# Nanobody mutations at the surface of a DNA mismatch endonuclease

The surface covered by the nanobody comprised one face of a target helix, a neighbouring loop, a strand and part of the C-terminal helix. The target was a DNA mismatch endonuclease from Betaproteobacteria. All structures and binding effects described here came from computation, and none was measured.

Target sequence: MARVRSRNTAPELALRRALWHQGLRYRLTPKLPGTPDLCFVTKRVAIFVDGCFWHGCPQHYSAPAQNAEFWSHKVASNITRDRKADAALEAEGWTVMRVWEHELKSHLADVVARIEALLDAKN

Starting nanobody (VHH) sequence: EVQLVESGGGTVQPGGSLRLSCEVSGTTFNIIGMGWDRQAPGKQRELVATINIVGLIDYADSVKGRFAISRDKDKNTVYLEMNNLKPEDTAVYYCDVLQQDPVFGVNKFSWGQGTQVTVSS

Here is the predicted structure of the unmutated complex.
Amino acid sequence: MARVRSRNTAPELALRRALWHQGLRYRLTPKLPGTPDLCFVTKRVAIFVDGCFWHGCPQHYSAPAQNAEFWSHKVASNITRDRKADAALEAEGWTVMRVWEHELKSHLADVVARIEALLDAKN
Amino acid sequence: EVQLVESGGGTVQPGGSLRLSCEVSGTTFNIIGMGWDRQAPGKQRELVATINIVGLIDYADSVKGRFAISRDKDKNTVYLEMNNLKPEDTAVYYCDVLQQDPVFGVNKFSWGQGTQVTVSS
Repeated sequence: MARVRSRNTAPELALRRALWHQGLRYRLTPKLPGTPDLCFVTKRVAIFVDGCFWHGCPQHYSAPAQNAEFWSHKVASNITRDRKADAALEAEGWTVMRVWEHELKSHLADVVARIEALLDAKN
Repeated sequence: EVQLVESGGGTVQPGGSLRLSCEVSGTTFNIIGMGWDRQAPGKQRELVATINIVGLIDYADSVKGRFAISRDKDKNTVYLEMNNLKPEDTAVYYCDVLQQDPVFGVNKFSWGQGTQVTVSS
């Protein structure tokens, strides 16, 4: 049975390393709705790194060939949970950014630049 | 500025049906999801049904099998068909839209003004 890692994946670690090198000082494991993967407390920016299958990525989501209704329901409930977390964070004054894992794999520098620009805009 | 216009509410007897609609306009952001929330007197707003950009749908347990959400992508319109209505379904129903700004990729929720649904004998 293959071990499944839900945190500290290679794309997630690459993002954190790149942000740290740019002088951007995030916090891990915040006690916030939905448990963002990282946040910037002073600027109130919460960042989630979403896996493409479990969060319904438009580019990569495809219903499994077997038990499609069951798996589609599981993915739909994850999306509902994400929407509830986003709404709760927004109600508490947080800005929510969700980044697809595939973006970190193929466009890491663009993601870092977007985060940097977002943090600058919130001054 | 995004605008959400709900219609289709009203008063019906138990067991009746209503069809809500909500047209979304006035936004340059990407619409990545739509849904319906409701708030009964003295209760918290609850998520009733959602549909996302890839067509994945979820319902609150209390409405499964009775309510059906759908959307018309060409018109940025979301619908809620409500069947076998019960007094417990009495609430103000709000359309919601999840948007994503194209510059930063930041998510933003917006809600409409709501439409009243009353189920009474």

Residues were numbered sequentially along each chain, without an antibody numbering scheme. In the starting model, the binder's CDR2 lay against target P58, Y61 and the helix from S72 to R83. CDR3 continued along that helix to E90 and reached the strand at V96 and the C-terminal helix at L118. Each candidate was built on and compared with the reference, the best design so far. Mutations always refer to the binder.

## N107Y/F109Y

In the N107Y/F109Y candidate, the predicted interaction with the target was greatly weakened. In CDR3, N107 had hydrogen-bonded to target D86 and paired with the backbone of V96, while F109 lay against target R83, D86 and A87. The candidate had no reliable pose, so crowding by either tyrosine remained only a possible cause.

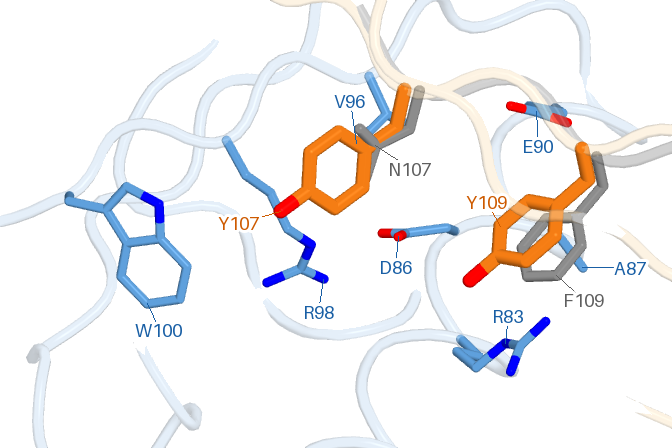
N107Y/F109Y near target D86, A87 and V96, with old side chains gray, new ones orange and target residues blue. These views use one predicted model apiece and draw its polar contacts as dashes; the text follows the consensus of the predictions, so the two can differ.

## V54N/L56F

The V54N/L56F candidate was predicted to lose much of its affinity. In CDR2, V54 had touched target P58, and L56 had nestled among target Y61, S72, V75 and I79. No dependable binding geometry emerged. Either added polarity beside the proline or added bulk in the hydrophobic patch could have been responsible.

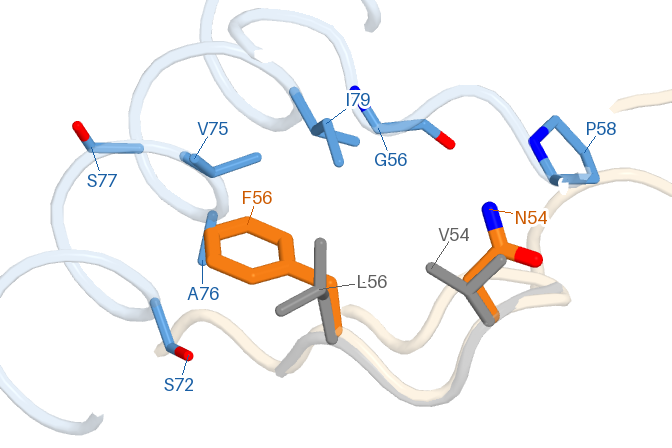
V54N/L56F laid onto the earlier pose, near target P58, V75 and I79.

## N52T/L56F

Binding was modelled for N52T/L56F, which hurt it severely. Binder N52 had shared target I79 with L56, and again the complex could not be modelled with confidence. The recurrence cast suspicion on the phenylalanine.

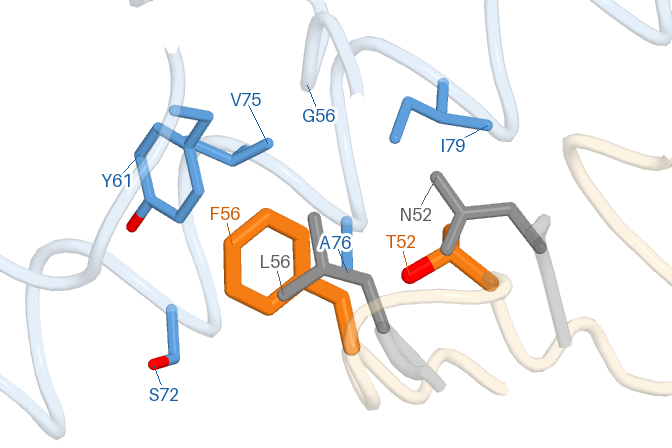
N52T/L56F near target Y61, V75 and I79.

## T50V/L56F

Following T50V/L56F, the complex showed greatly impaired predicted binding. Binder T50, in CDR2, had rested against target R83, and the candidate found no convincing pose. Similar losses with different partner mutations suggested that an aromatic ring fitted poorly at position 56, although L56F was never tested alone.

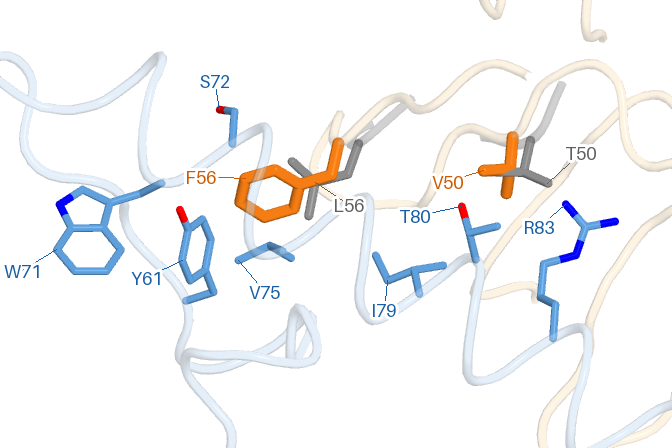
T50V/L56F near target V75, I79 and R83.

## I51Q/I53M

In the I51Q/I53M candidate, the computed interaction was essentially preserved. Neither residue at CDR2 position 51 made lasting contact with the target. M53 gave up the contact of I53 with target P58, while binder T50 gained a hydrogen bond to target R83, perhaps in compensation. The starting design remained the reference.

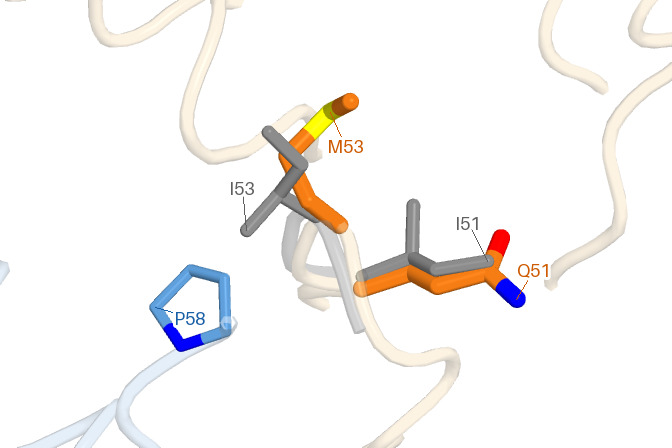
I51Q/I53M near target P58.

## Q100R

The Q100R candidate was predicted to gain affinity and became the reference. In CDR3, the glutamine had only grazed target R98, and the arginine grazed both R98 and W100. Binder G105 gained a backbone hydrogen bond with target R98, while binder F104 lost one to target R114. The benefit may therefore have come from the way the loop settled against the strand.

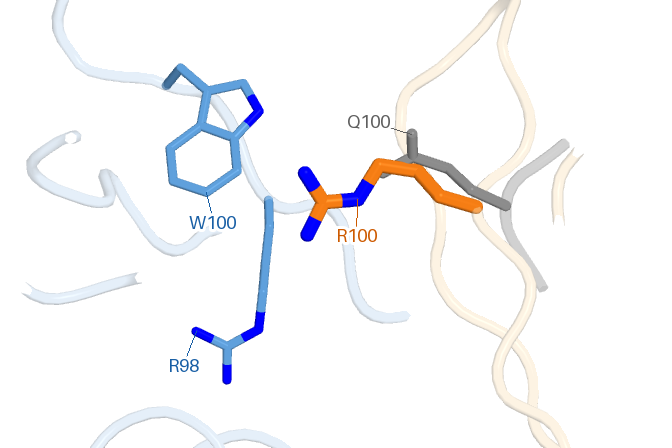
Q100R near target R98 and W100.

## L98E

Binding was modelled for L98E, which sharply reduced it. The CDR3 leucine had lain against target R83, and the glutamate left no trustworthy pose. Although an acid might have paired with that arginine, it would also have sat near target D86 and binder D96, making charge repulsion a plausible cause.

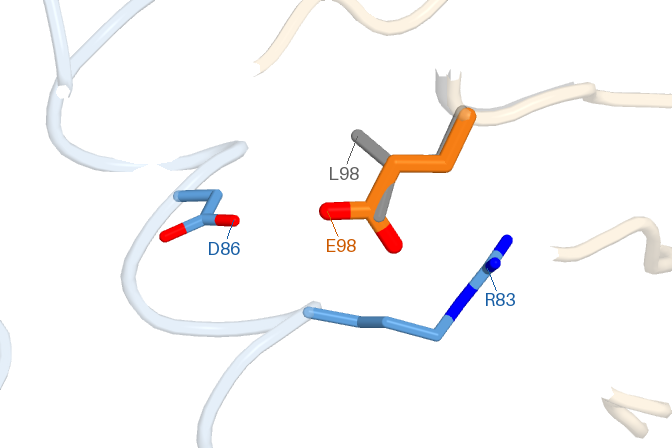
L98E laid onto the earlier pose, near target R83 and D86.

## G35E/R100V

Following G35E/R100V, predicted binding was severely impaired. Binder G35, in CDR1, had been at the fringe of target R83, where a glutamate might have lacked room. R100V also removed the recently adopted arginine. Without a reliable pose, the two effects could not be separated.

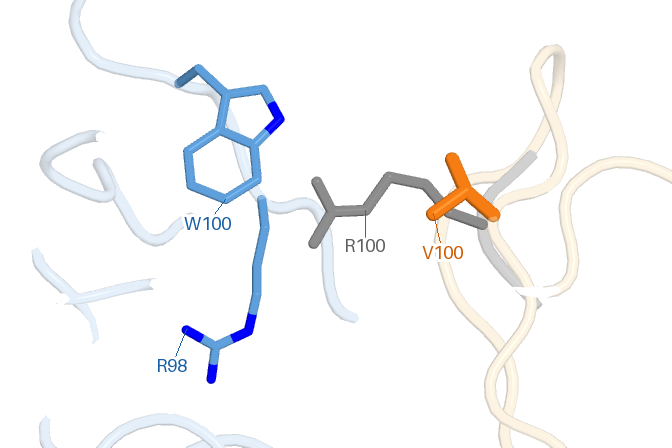
R100V, from G35E/R100V, laid onto the earlier pose near target R98 and W100.

## I57N/V106L

In the I57N/V106L candidate, the modelled interaction was much weaker. I57 in CDR2 had only brushed target A76, whereas V106 in CDR3 had sat against target T95 and L118. No credible pose was obtained. Leucine may have overfilled the space used by valine, but I57N could also have disturbed CDR2.

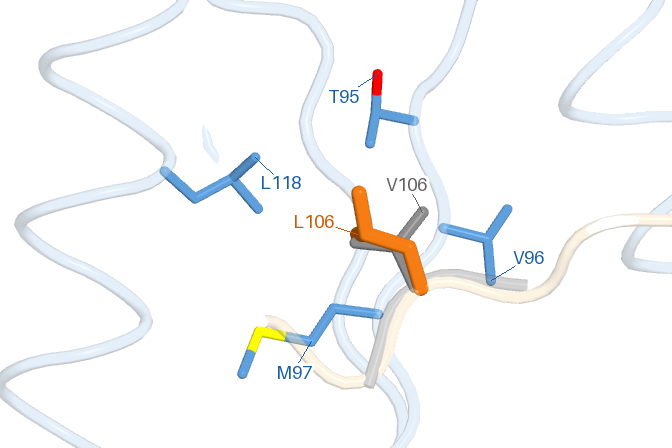
V106L, from I57N/V106L, near target T95 and L118.

## F104L

The F104L candidate was predicted to lose affinity. The CDR3 phenylalanine had covered target A117 and L118, while leucine reached only L118. The broader ring apparently suited this nonpolar patch of the C-terminal helix, and the Q100R design remained the reference.

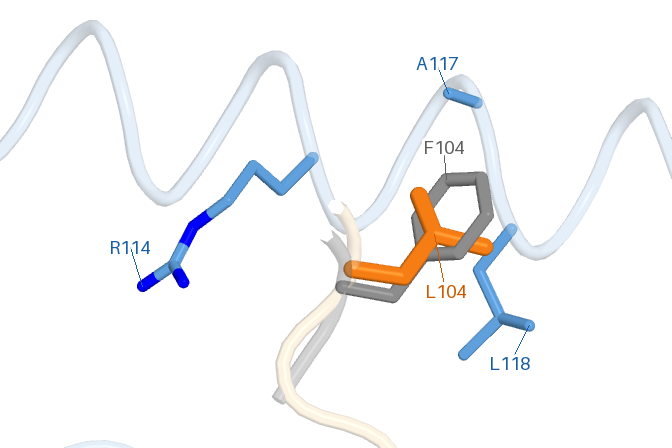
F104L near target R114, A117 and L118.

## T50Y/F109L

Binding was modelled for T50Y/F109L, which improved it, and both mutations were carried forward. Y50 kept the threonine's contact with target R83 and extended to I79. L109 retained the phenylalanine's contacts and added packing against target E90.

In the binder framework, D37 formed a salt bridge with target R83 and L47 came against it, while binder L98 lost contact with it. Better enclosure of this arginine may have explained the gain, which could not be assigned to either mutation alone.

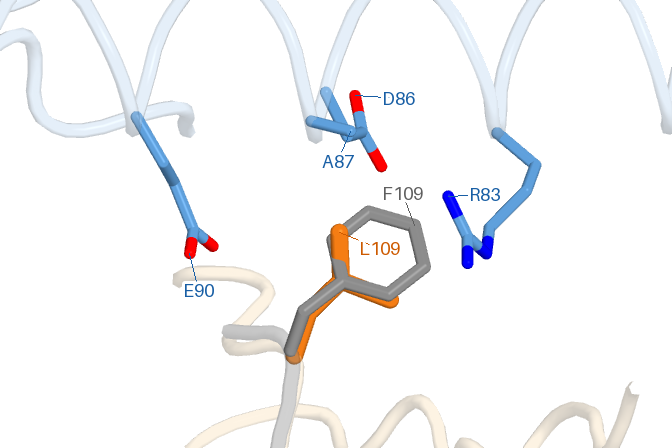
F109L, from T50Y/F109L, near target R83, D86, A87 and E90.

## I53M/G105I

Following I53M/G105I, the complex showed a large drop in predicted binding. M53 again left target P58. In CDR3, I105 pressed against target M97 and R114, which glycine had only skimmed. Binder P102 and V106 gained contacts, but L109 lost its backbone hydrogen bond to target E90. Because I53M had been tolerated earlier, the β-branched isoleucine was the likelier cause, though the contacts did not explain so large a loss.

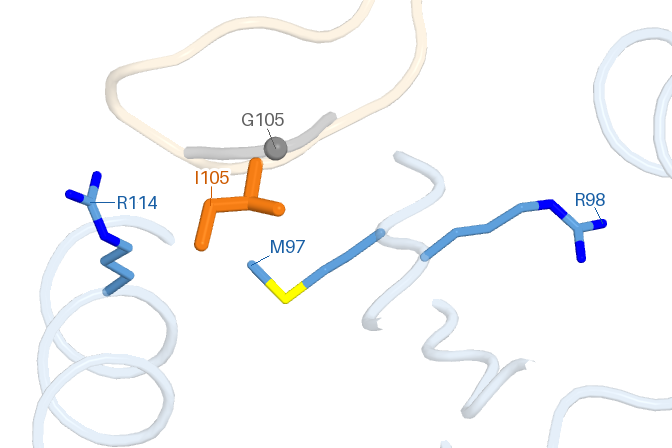
G105I, from I53M/G105I, near target M97, R98 and R114.

## N107L/L109F

In the N107L/L109F candidate, the predicted interaction was about the same, and the reference was retained. L107 kept the backbone pairing with target V96 and traded the hydrogen bond to D86 for packing against D86, V96 and R98. F109 covered the same residues as leucine but lacked the backbone bond to target E90, and binder L56 lost some contact. Added nonpolar packing may have offset these losses.

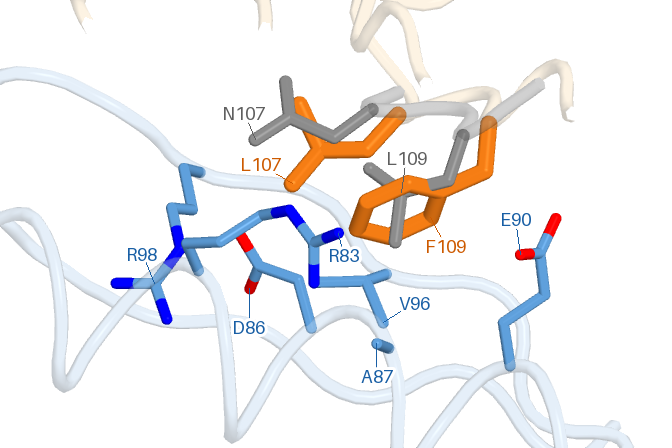
N107L/L109F near target D86, E90, V96 and R98.

## D96E/L98Q

The D96E/L98Q candidate was predicted to gain affinity and replaced the reference. In CDR3, E96 maintained the salt bridge with target R83. Q98 hydrogen-bonded to target D86, which leucine had scarcely reached, although binder L109 lost its packing against target E90. A neutral amide can donate a hydrogen bond to a carboxylate without repelling it, which may explain the contrast with L98E.

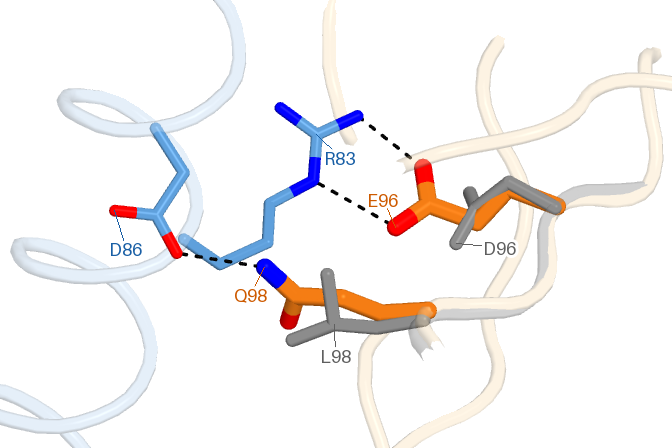
D96E/L98Q near target R83 and D86.

## L56I/Q98Y

Binding was modelled for L56I/Q98Y, which hurt it greatly. I56 kept target Y61 and I79 and touched A76, but lost S72 and V75. Y98 still hydrogen-bonded to target D86 and also lay against R83 and D86, while binder E96 and F104 gained contacts. A poorer fit at position 56 or crowding by the tyrosine may have outweighed these additions.

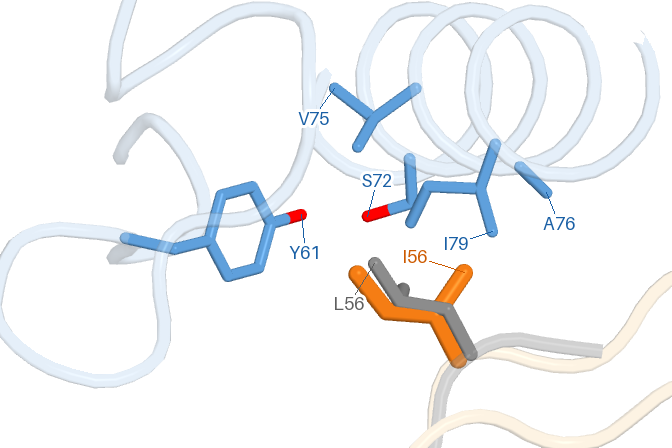
L56I, from L56I/Q98Y, near target Y61, S72, V75 and I79.

## Q98L/L109F

Following Q98L/L109F, predicted binding was impaired. L98 could not hydrogen-bond to target D86, whereas F109 added packing against target D86 and E90. Since L109F had appeared earlier in a neutral candidate, loss of the glutamine's hydrogen bond was the more probable explanation.

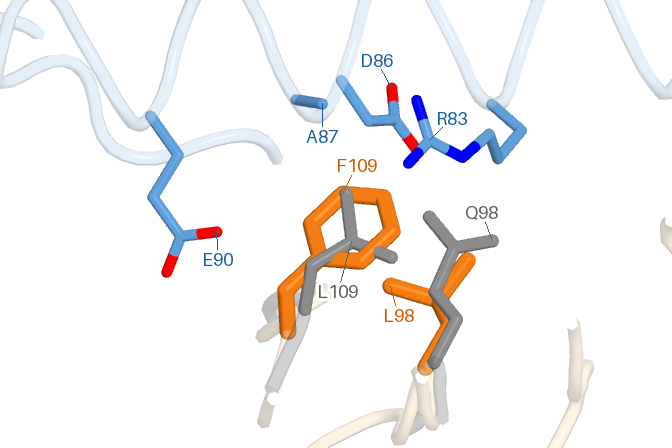
Q98L/L109F near target R83, D86 and E90.

## I53V/G105Y

In the I53V/G105Y candidate, the predicted interaction was strengthened, and both mutations were kept. V53 rested on target P58, with which I53 had by then only marginal contact. Y105 preserved the backbone bond with target R98 and spread over M97, E103 and R114. The backbones of binder P102 and V103 also gained hydrogen bonds to target R114. A flat ring, free of β-branching, may have suited this site better than isoleucine, although its contribution was not isolated.

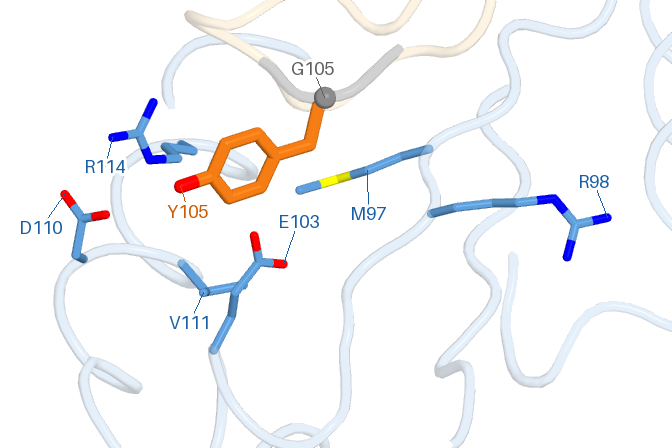
G105Y, from I53V/G105Y, near target M97, R98, E103 and R114.

## The final design

The best design overall carried T50Y/I53V/D96E/L98Q/Q100R/G105Y/F109L and was predicted to bind far better than the starting nanobody. In its confidently modelled interface, binder R100 formed a salt bridge with target E103 and a hydrogen bond to the backbone of target R98.

Final sequence: EVQLVESGGGTVQPGGSLRLSCEVSGTTFNIIGMGWDRQAPGKQRELVAYINVVGLIDYADSVKGRFAISRDKDKNTVYLEMNNLKPEDTAVYYCEVQQRDPVFYVNKLSWGQGTQVTVSS

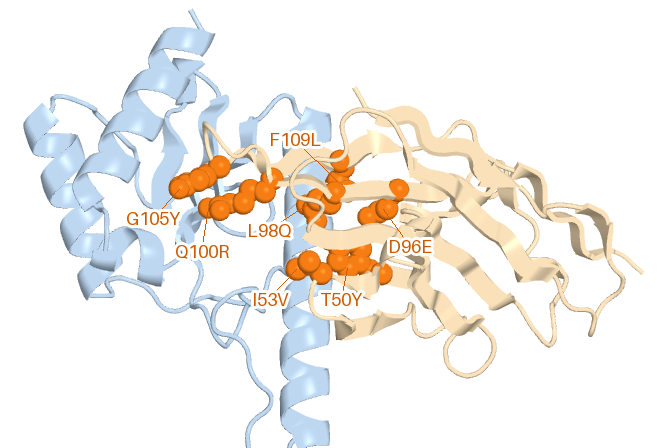
The final complex, with the target pale blue, the binder pale orange and side chains that differ from the start as orange spheres.

## What the predictions favored

On the central helix, the predictions favored surrounding target R83 with acids at binder positions 37 and 96 and with packing from L47, Y50 and L109. Beside target D86, they favored a neutral hydrogen-bond donor, glutamine, at binder position 98. In CDR2, the best design used valines against target P58 and leucine at position 56 against target Y61, V75 and I79.

Along the strand, the favored arrangement paired the backbones of binder residues 105 and 107 with target R98 and V96, with binder R100 near target E103. Aromatic rings at binder positions 104 and 105 covered target A117 and L118, and M97 and R114, respectively.

The clearest changes to avoid were glutamate at binder position 98 and leucine in place of F104. With less certainty, because they were tested only in pairs, the predictions also disfavored replacing binder L56, placing isoleucine at 105, enlarging G35 or V106, and introducing tyrosine at 98, 107 or 109.